Target, the bacterial transcriptional antiterminator Rof: MSDDYTPIDCGLYSRFEVAIMHRCRLRLSWSDVTGTAHIDTVMPLDLETREGSEYLIAESSLGDAIRLRLDLITSFDPVDECIE

Starting antibody Fv, VH and VL: VH: QVQLVQSGAEVKKPGSSVKVSCKASGGTLRNSLVGWVRQAPGQGLEWVGSVLYKYLTTNYARKFQGRVTITADKSSNIAYMELTSLRFEDTAVYYCARSLAVIDLESQRLVPSSNAVWGQGTTVTVSS VL: QSALTQPPSASGSPGQSVTISCTGTYNDFNRDSVVSWYQQHAGKVPKLMIFEDTQRRSGVPDRFSGSKSGNTASLTVSGLQAEDEADYYCSSLNTSTLRKVFGGGTKLTVL

Modelled complex:
Amino acid sequence: MSDDYTPIDCGLYSRFEVAIMHRCRLRLSWSDVTGTAHIDTVMPLDLETREGSEYLIAESSLGDAIRLRLDLITSFDPVDECIE
Amino acid sequence: QVQLVQSGAEVKKPGSSVKVSCKASGGTLRNSLVGWVRQAPGQGLEWVGSVLYKYLTTNYARKFQGRVTITADKSSNIAYMELTSLRFEDTAVYYCARSLAVIDLESQRLVPSSNAVWGQGTTVTVSS
Amino acid sequence: QSALTQPPSASGSPGQSVTISCTGTYNDFNRDSVVSWYQQHAGKVPKLMIFEDTQRRSGVPDRFSGSKSGNTASLTVSGLQAEDEADYYCSSLNTSTLRKVFGGGTKLTVL
Repeated sequence: MSDDYTPIDCGLYSRFEVAIMHRCRLRLSWSDVTGTAHIDTVMPLDLETREGSEYLIAESSLGDAIRLRLDLITSFDPVDECIE
Repeated sequence: QVQLVQSGAEVKKPGSSVKVSCKASGGTLRNSLVGWVRQAPGQGLEWVGSVLYKYLTTNYARKFQGRVTITADKSSNIAYMELTSLRFEDTAVYYCARSLAVIDLESQRLVPSSNAVWGQGTTVTVSS
Repeated sequence: QSALTQPPSASGSPGQSVTISCTGTYNDFNRDSVVSWYQQHAGKVPKLMIFEDTQRRSGVPDRFSGSKSGNTASLTVSGLQAEDEADYYCSSLNTSTLRKVFGGGTKLTVL
């Protein structure tokens, strides 16, 4: 069962949707496909589904847009008040 | 929920120039690939060119090379397309369209996202 | 570069399947190329249906599917419905050069 996508909880999915809508920066932690841990403060931009897997599109702290599979995210927290 | 709003219709004489604007609202063009596509009456879609907004890198279709200039104003969230030496066959609706240019963390490749958004189109009519 | 080659028209009855082809040269369809499909109803702006060769955009019904083999991409519309009547365009984007080309378009008629 390695590398299979596991859908995240729908309540958690909704929190990403809200963060995108309100342009809330997030402190994310994730494990990449090699198992290496990452932490970054990102601006969530969109959600994308590809072949049954769900992805976050976010702007990294370095200013690049990245695509990250949702089930690799190990934690996230809003870091500021959301600005509409 | 980025929306693209383009400038209004233009009527131009042969030999003149037109500059069409494309303003994003509800989001930013940062990290966007902004493309320009035209459609002559009763004809298909034709790619004119694009700009990678972050670096202002442009690419033009060979047919338009030398007559088109695509620019962007990073401070105002606007992209522009200027077409010079207008001909009757340049009569068309000109669309801007954008997607995010994303780094796929699994492959490390830069690819356009699925969130393509089109402007409403700008009719350019070239007549004498 | 020249437009990708699509049949100018295609048709089918409600409930049937139709496949629209999109053929390019080696330069249009190489390892760096990704194919997209767009639907355009009369008087409307185009809508992205398929991206990265085979991936459906969110909200696109399962009856739309894309494939690519060699220098040919295909859009298959199964279970045809009246609202599928539209013009369909393929495109190829080179992800290294960011250059793009559209197909000539196919008018799909639902009989």

The site lies mainly on Rof's strands, where the nonpolar Leu45, Ile57, Ala65, Ile66 and Leu68 sit among acidic residues and arginines. CDR-H3 pairs its backbone with Ala65 and Arg67, CDR-H1 and CDR-H2 meet Glu59, Gly63 and Asp64, and CDR-L2 faces Arg50 and Glu51. Binder residues are marked VH or VL and numbered sequentially along each chain; unmarked residues belong to Rof.

Every structure and binding effect here is computed, not measured. Each mutant is compared with the baseline, the best design up to that point.

## Mutant 1: VH G27L

Introduced into CDR-H1, VH G27L gives a predicted affinity that is conserved. VH Gly27 only grazes Arg23, and leucine finds no lasting partner. The backbone hydrogen bond from VH Gly26 to Arg23 disappears, along with some packing elsewhere, at no evident cost. The baseline stays the same.

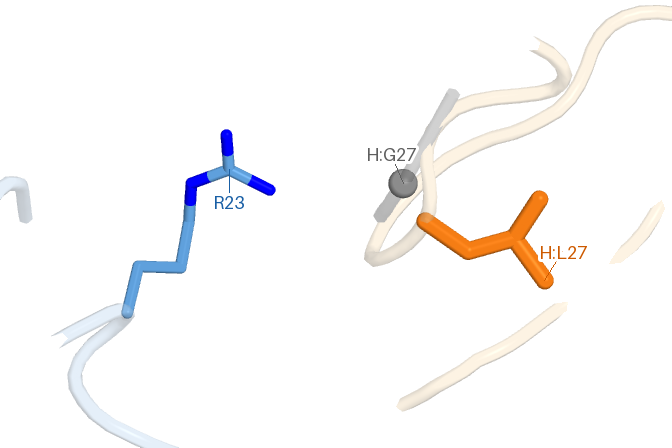
VH G27L near Arg23, with the old side chain in gray, the new one in orange and target residues in blue. The close-ups each come from a single predicted structure, whose polar contacts are dashed; the text follows the consensus of the predictions, so the two can differ.

## Mutant 2: VL Q55K

Relative to the baseline, VL Q55K makes the Fv a poorer predicted binder. In CDR-L2, VL Gln55 hydrogen-bonds to both the backbone and the side chain of Glu51. Lysine still rests against Glu51 but loses those bonds and brings a positive charge close to Arg50. An inviting acidic partner can have a basic neighbour, and repulsion probably adds to the loss.

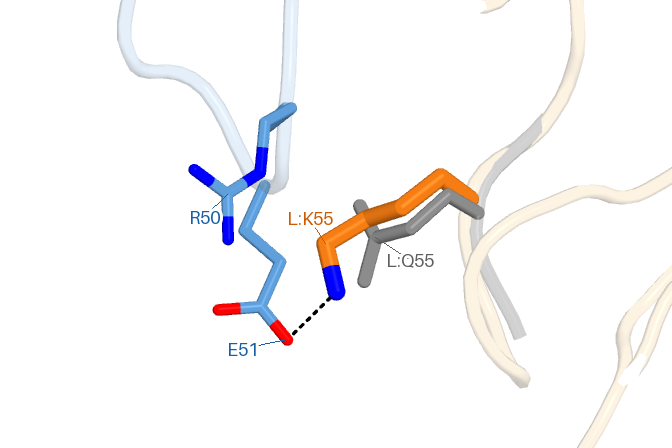
VL Q55K with Arg50 and Glu51.

## Mutant 3: VH V102H

Per the model, VH V102H probably impairs recognition of Rof severely. VH Val102, in CDR-H3, lies against Ile57 and Ala65. With histidine the complex cannot be placed reliably, so its contacts are unknown. A larger, polar ring plausibly fits badly on this nonpolar patch.

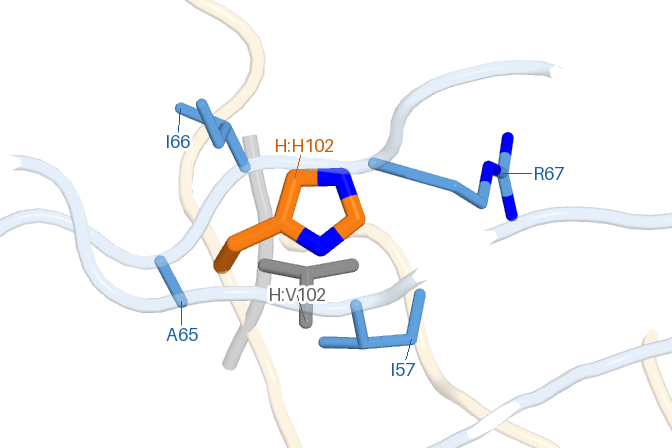
VH V102H with Ile57, Ala65, Ile66 and Arg67.

## Mutant 4: VL Q55N

VL Q55N appears beneficial to predicted binding. Asparagine, one methylene shorter than glutamine, gives up the contacts with the Glu51 side chain, keeps the hydrogen bond to its backbone and now packs against Arg50. A short, neutral amide seems able to engage both residues without the repulsion lysine brings. This mutant becomes the baseline.

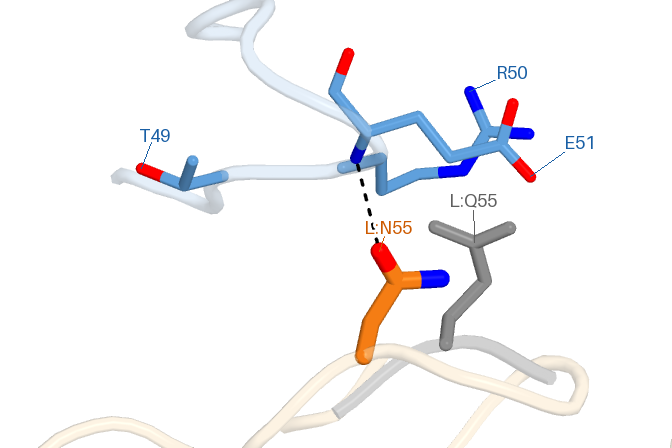
VL Q55N with Thr49, Arg50 and Glu51.

## Mutant 5: VH I103E

Placed in CDR-H3, VH I103E compromises the predicted affinity. VH Ile103 packs against Asp64 while its backbone pairs with Ala65 and Arg67. Glutamate retains only a glancing contact with Ala65, and the neighbouring salt bridge from VH Asp104 to Arg67 breaks. A carboxylate beside Asp64 is probably unwelcome, and the lost packing may matter as well.

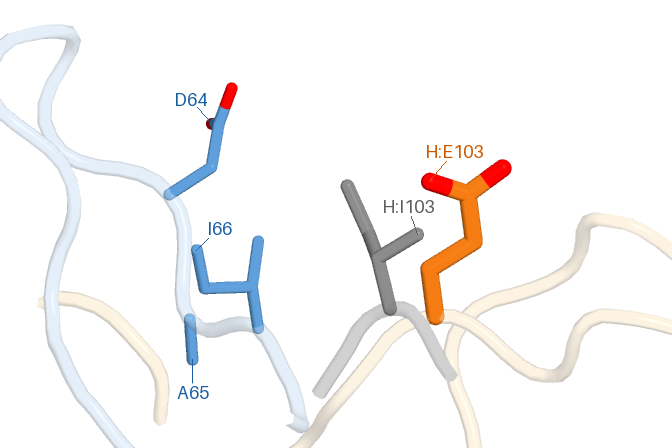
VH I103E with Asp64, Ala65 and Ile66.

## Mutant 6: VH N115V

Compared with the baseline, VH N115V yields a far poorer predicted binder. VH Asn115, late in CDR-H3, hydrogen-bonds to Asp46. Valine's side chain cannot donate a hydrogen bond, and no dependable pose emerges. Leaving the carboxylate without its partner is one likely cause, although valine's branching could also disturb the loop.

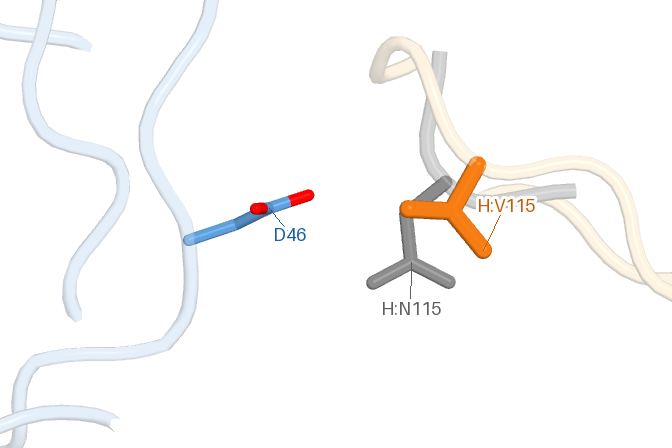
VH N115V laid onto the baseline's pose, with Asp46.

## Mutant 7: VH V102Y

According to the model, VH V102Y probably causes a large loss of recognition. Tyrosine replaces the valine that covers Ile57 and Ala65, and, as with histidine, the binding geometry becomes uncertain. The two rings differ in chemistry but both exceed valine in size, which suggests that space here is tight.

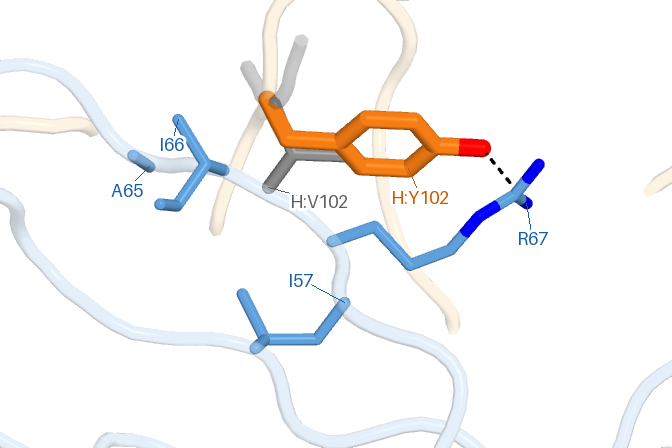
VH V102Y with Ile57, Ala65, Ile66 and Arg67.

## Mutant 8: VH I103V

VH I103V looks detrimental to modelled binding. Valine keeps the backbone bond to Ala65 but loses isoleucine's packing on Asp64 and its backbone bond to Arg67. Further along, VH Leu105 unpairs from Arg67, and VH Glu106 loses the salt bridge it makes to Arg69 in the baseline. Since valine is uncharged, charge cannot be the whole story at this position: isoleucine's bulk seems to help seat the strand.

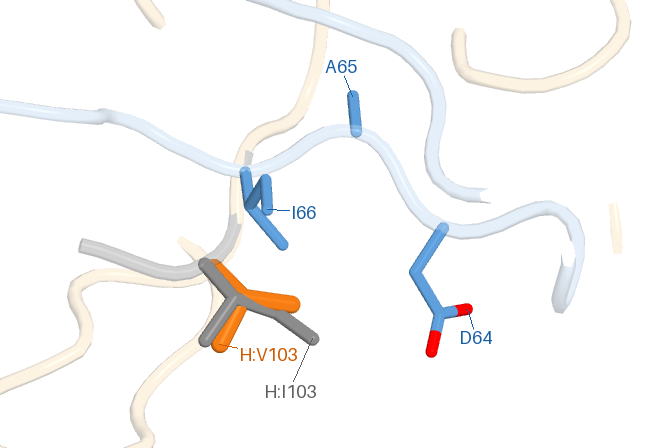
VH I103V with Asp64, Ala65 and Ile66.

## Mutant 9: VH L105D

With VH L105D in CDR-H3, the predicted affinity is compromised. VH Leu105 nestles against Trp30, Ile66 and Leu68 and pairs its backbone with Arg67. Aspartate merely brushes Arg67, and the VH Glu106 bridge to Arg69 goes too. A charged group is costly to strip of water, so it is probably a poor exchange on this hydrophobic surface, even with an arginine nearby.

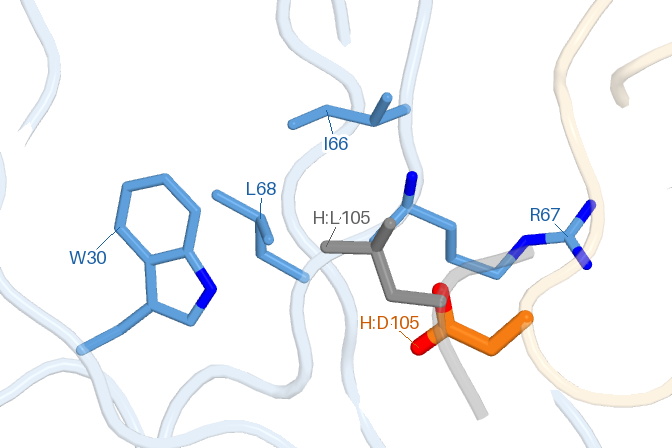
VH L105D with Trp30, Ile66, Arg67 and Leu68.

## Mutant 10: VH L100Y

Against the baseline, VH L100Y makes a much poorer predicted binder. VH Leu100, early in CDR-H3, packs against Leu45. With tyrosine the model settles on no trustworthy arrangement. The long, rigid ring may not fit where leucine does.

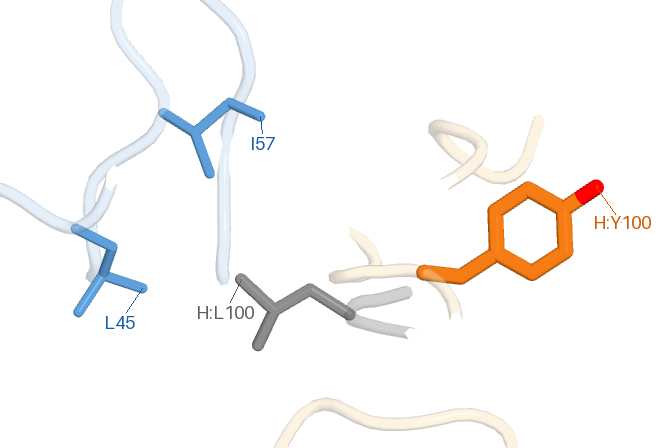
VH L100Y laid onto the baseline's pose, with Leu45 and Ile57.

## Mutant 11: VH A101L

Per the model, VH A101L probably enhances recognition of Rof. Both alanine and leucine make only marginal contact with Ala65, so direct contacts do not explain the gain. Next door, VH Val102 adds packing against Arg67, while VL Phe51 loses its packing against Arg50. Leucine may help shape CDR-H3, though that is conjecture. The mutation joins VL Q55N in the baseline.

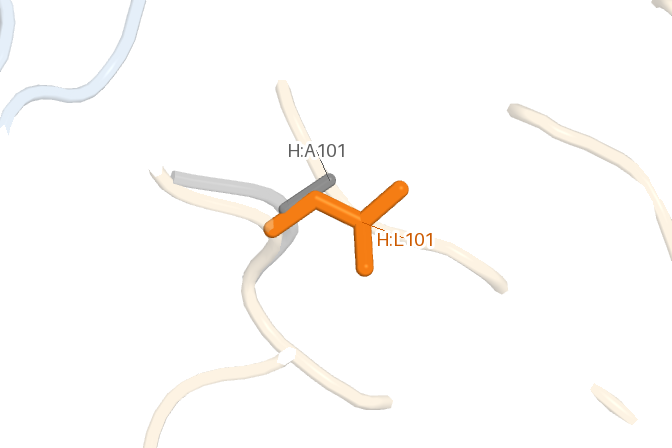
VH A101L, with no target residue close enough to be drawn.

## Mutant 12: VH S113L

VH S113L appears detrimental to predicted binding. VH Ser113 in CDR-H3 lies at the fringe of Glu48, whereas leucine reaches Ile57. However, VH Val102 trades Ile57 for Ile66, and VH Ser114 loses its backbone hydrogen bond and packing with Glu48. A new hydrogen bond from VL Thr54 to Glu51 does not make up the difference. The added hydrophobic contact seems to displace existing ones.

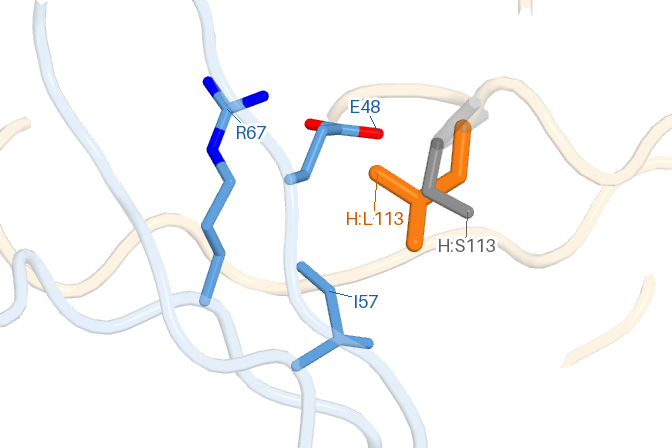
VH S113L with Glu48, Ile57 and Arg67.

## Mutant 13: VH L100P

Introduced into the baseline, VH L100P gives a predicted affinity that is badly compromised. Leucine's contact with Leu45 vanishes, and proline forms no stable replacement. VH Val102 also leaves Ile57, and VH Asn115 lets go of Asp46. Proline restricts the backbone and lacks an amide hydrogen, so it may distort both ends of the loop.

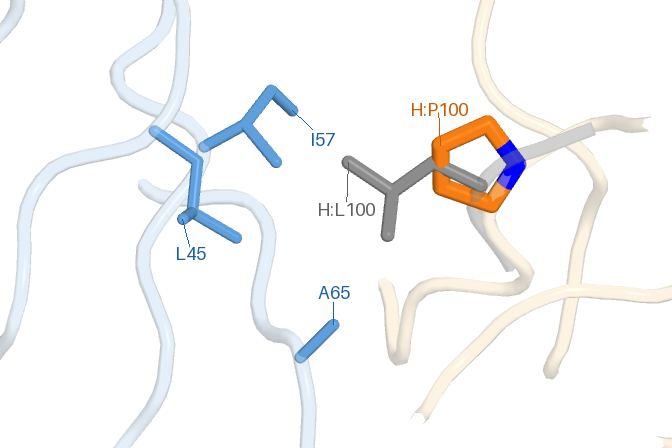
VH L100P with Leu45, Ile57 and Ala65.

## Mutant 14: VH L100I

Relative to the baseline, VH L100I makes the Fv a poorer predicted binder. Where leucine packs against Leu45, its isomer only skims Leu45, Ile57 and Ala65. VH Ile103 and VH Leu105 lose their backbone bonds to Arg67, and VH Leu105 leaves Trp30. The penalty is smaller than with tyrosine or proline, but together the three suggest that leucine's shape matters beyond its hydrophobicity.

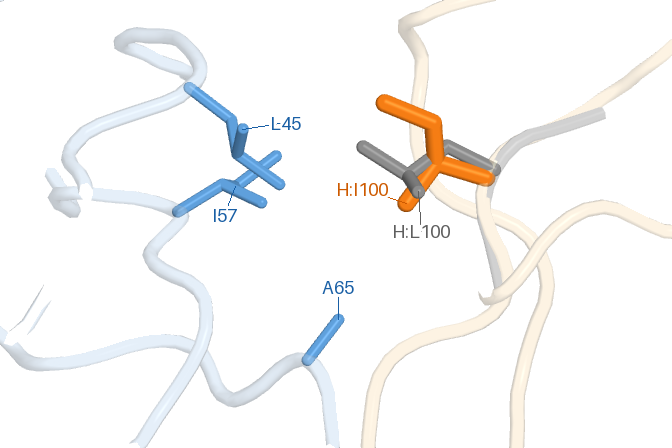
VH L100I with Leu45, Ile57 and Ala65.

## Mutant 15: VH N31R

In the model, VH N31R probably impairs recognition greatly. VH Asn31 in CDR-H1 hydrogen-bonds to Glu59 and the Gly63 backbone while packing against Asp64 and Ala65. Arginine keeps only the Ala65 contact and forms no salt bridge with either acid. It is probably too long for a niche that a short amide fills.

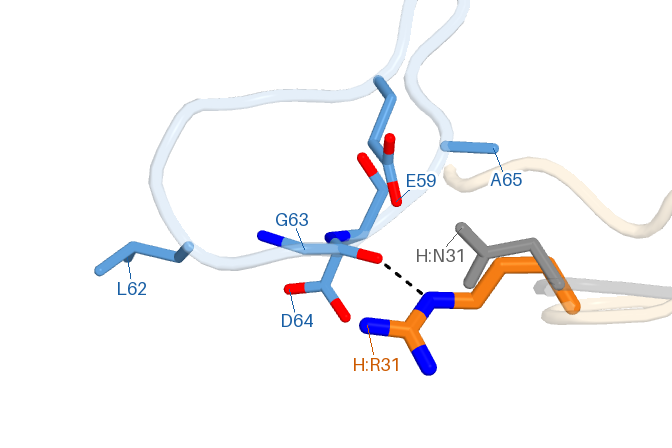
VH N31R with Glu59, Leu62, Gly63, Asp64 and Ala65.

## Mutant 16: VH D104F

VH D104F seems detrimental to computed binding. In the baseline, VH Asp104 of CDR-H3 forms salt bridges with Arg50 and Arg67. Phenylalanine packs against both and against Tyr55, but cannot balance their charge. VH Leu105 loses its Arg67 backbone bond and Leu68 contact, the VH Glu106 bridge breaks, and VL Glu52 ends up near the like-charged Glu51. These arginines apparently prefer a carboxylate to an aromatic ring.

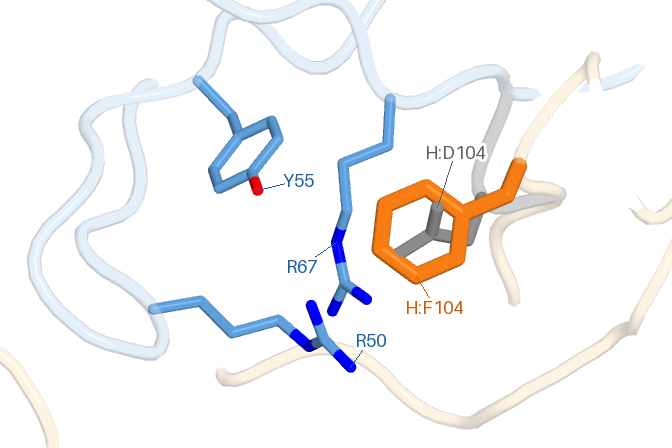
VH D104F with Arg50, Tyr55 and Arg67.

## Mutant 17: VH I103P

Built into CDR-H3, VH I103P lowers the predicted affinity. Isoleucine's Asp64 packing and backbone bonds give way to faint contacts with Ala65, Ile66 and Arg67, consistent with proline having no amide hydrogen for strand pairing. VH Val102 slips off Ala65 and Arg67, and VH Asp104 loses its Arg67 bridge, despite new packing by VH Arg30 and VH Leu105. As with glutamate and valine, weakened pairing is the likely cause.

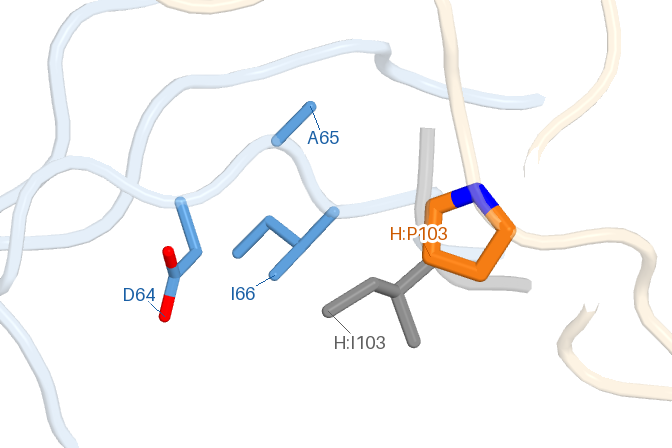
VH I103P with Asp64, Ala65 and Ile66.

## Mutant 18: VH G26Y

Relative to the baseline, VH G26Y makes an equivalent predicted binder. VH Gly26 by now has only a slight contact with Arg23, and tyrosine gains no consistent one. As at VH position 27, this edge of CDR-H1 seems to accept bulk without using it. The mutation is not carried forward.

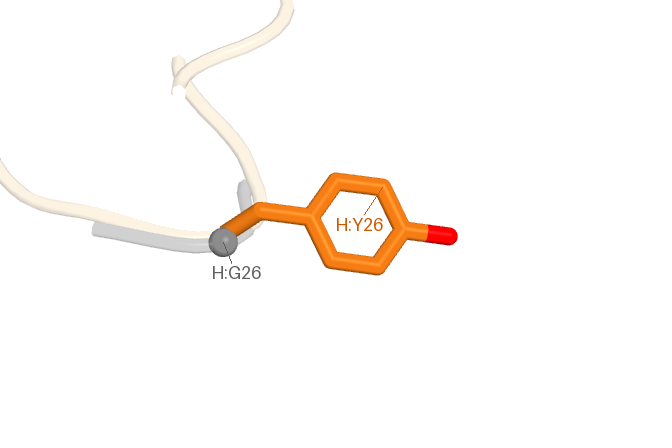
VH G26Y, with no target residue close enough to be drawn.

## The resulting design

The best design carries VL Q55N/VH A101L. It is predicted to bind far better than the starting Fv, and its interface is modelled with confidence.

Final sequence: VH: QVQLVQSGAEVKKPGSSVKVSCKASGGTLRNSLVGWVRQAPGQGLEWVGSVLYKYLTTNYARKFQGRVTITADKSSNIAYMELTSLRFEDTAVYYCARSLLVIDLESQRLVPSSNAVWGQGTTVTVSS VL: QSALTQPPSASGSPGQSVTISCTGTYNDFNRDSVVSWYQQHAGKVPKLMIFEDTNRRSGVPDRFSGSKSGNTASLTVSGLQAEDEADYYCSSLNTSTLRKVFGGGTKLTVL

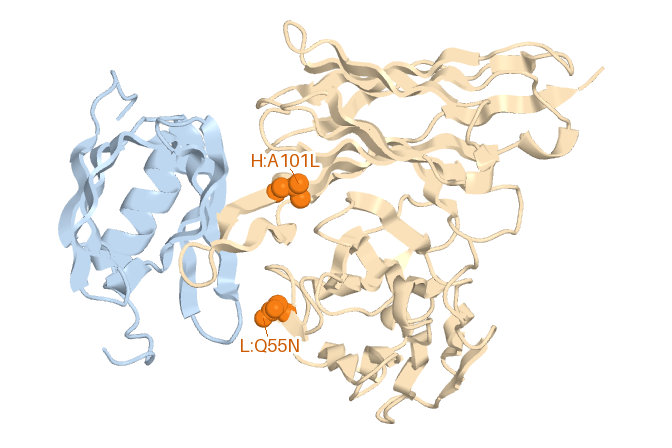
The whole final complex, with Rof in pale blue, the Fv in pale orange and the side chains that differ from the start as orange spheres.

## What Rof wants from a binder

The predictions favor a CDR-H3 whose backbone pairs with Ala65 and Arg67, supported by closely fitted aliphatic side chains: VH Leu100 on Leu45, a compact VH Val102 on Ile57 and Ala65, VH Ile103 against Asp64, and VH Leu105 on Trp30, Ile66 and Leu68. Leucine is also preferred to alanine at VH position 101, probably for an indirect reason.

Around this core, they favor the acidic VH Asp104 between Arg50 and Arg67, and short, neutral amides at the polar spots: VH Asn31 at Glu59 and Gly63, VH Asn115 at Asp46, and VL Asn55 at Arg50 and Glu51. VH Arg30, Lys54, Glu106 and Ser114 and VL Glu52 add polar contacts, though none is tested by mutation. VH positions 26 and 27 seem to contribute little.

The predictions argue against rings at VH positions 100 and 102, proline at 100 or 103, acids at 103 or 105, and long basic side chains at VH position 31 or VL position 55. They also disfavor new hydrophobic contacts, as at VH positions 104 and 113, that come at the expense of existing salt bridges and hydrogen bonds.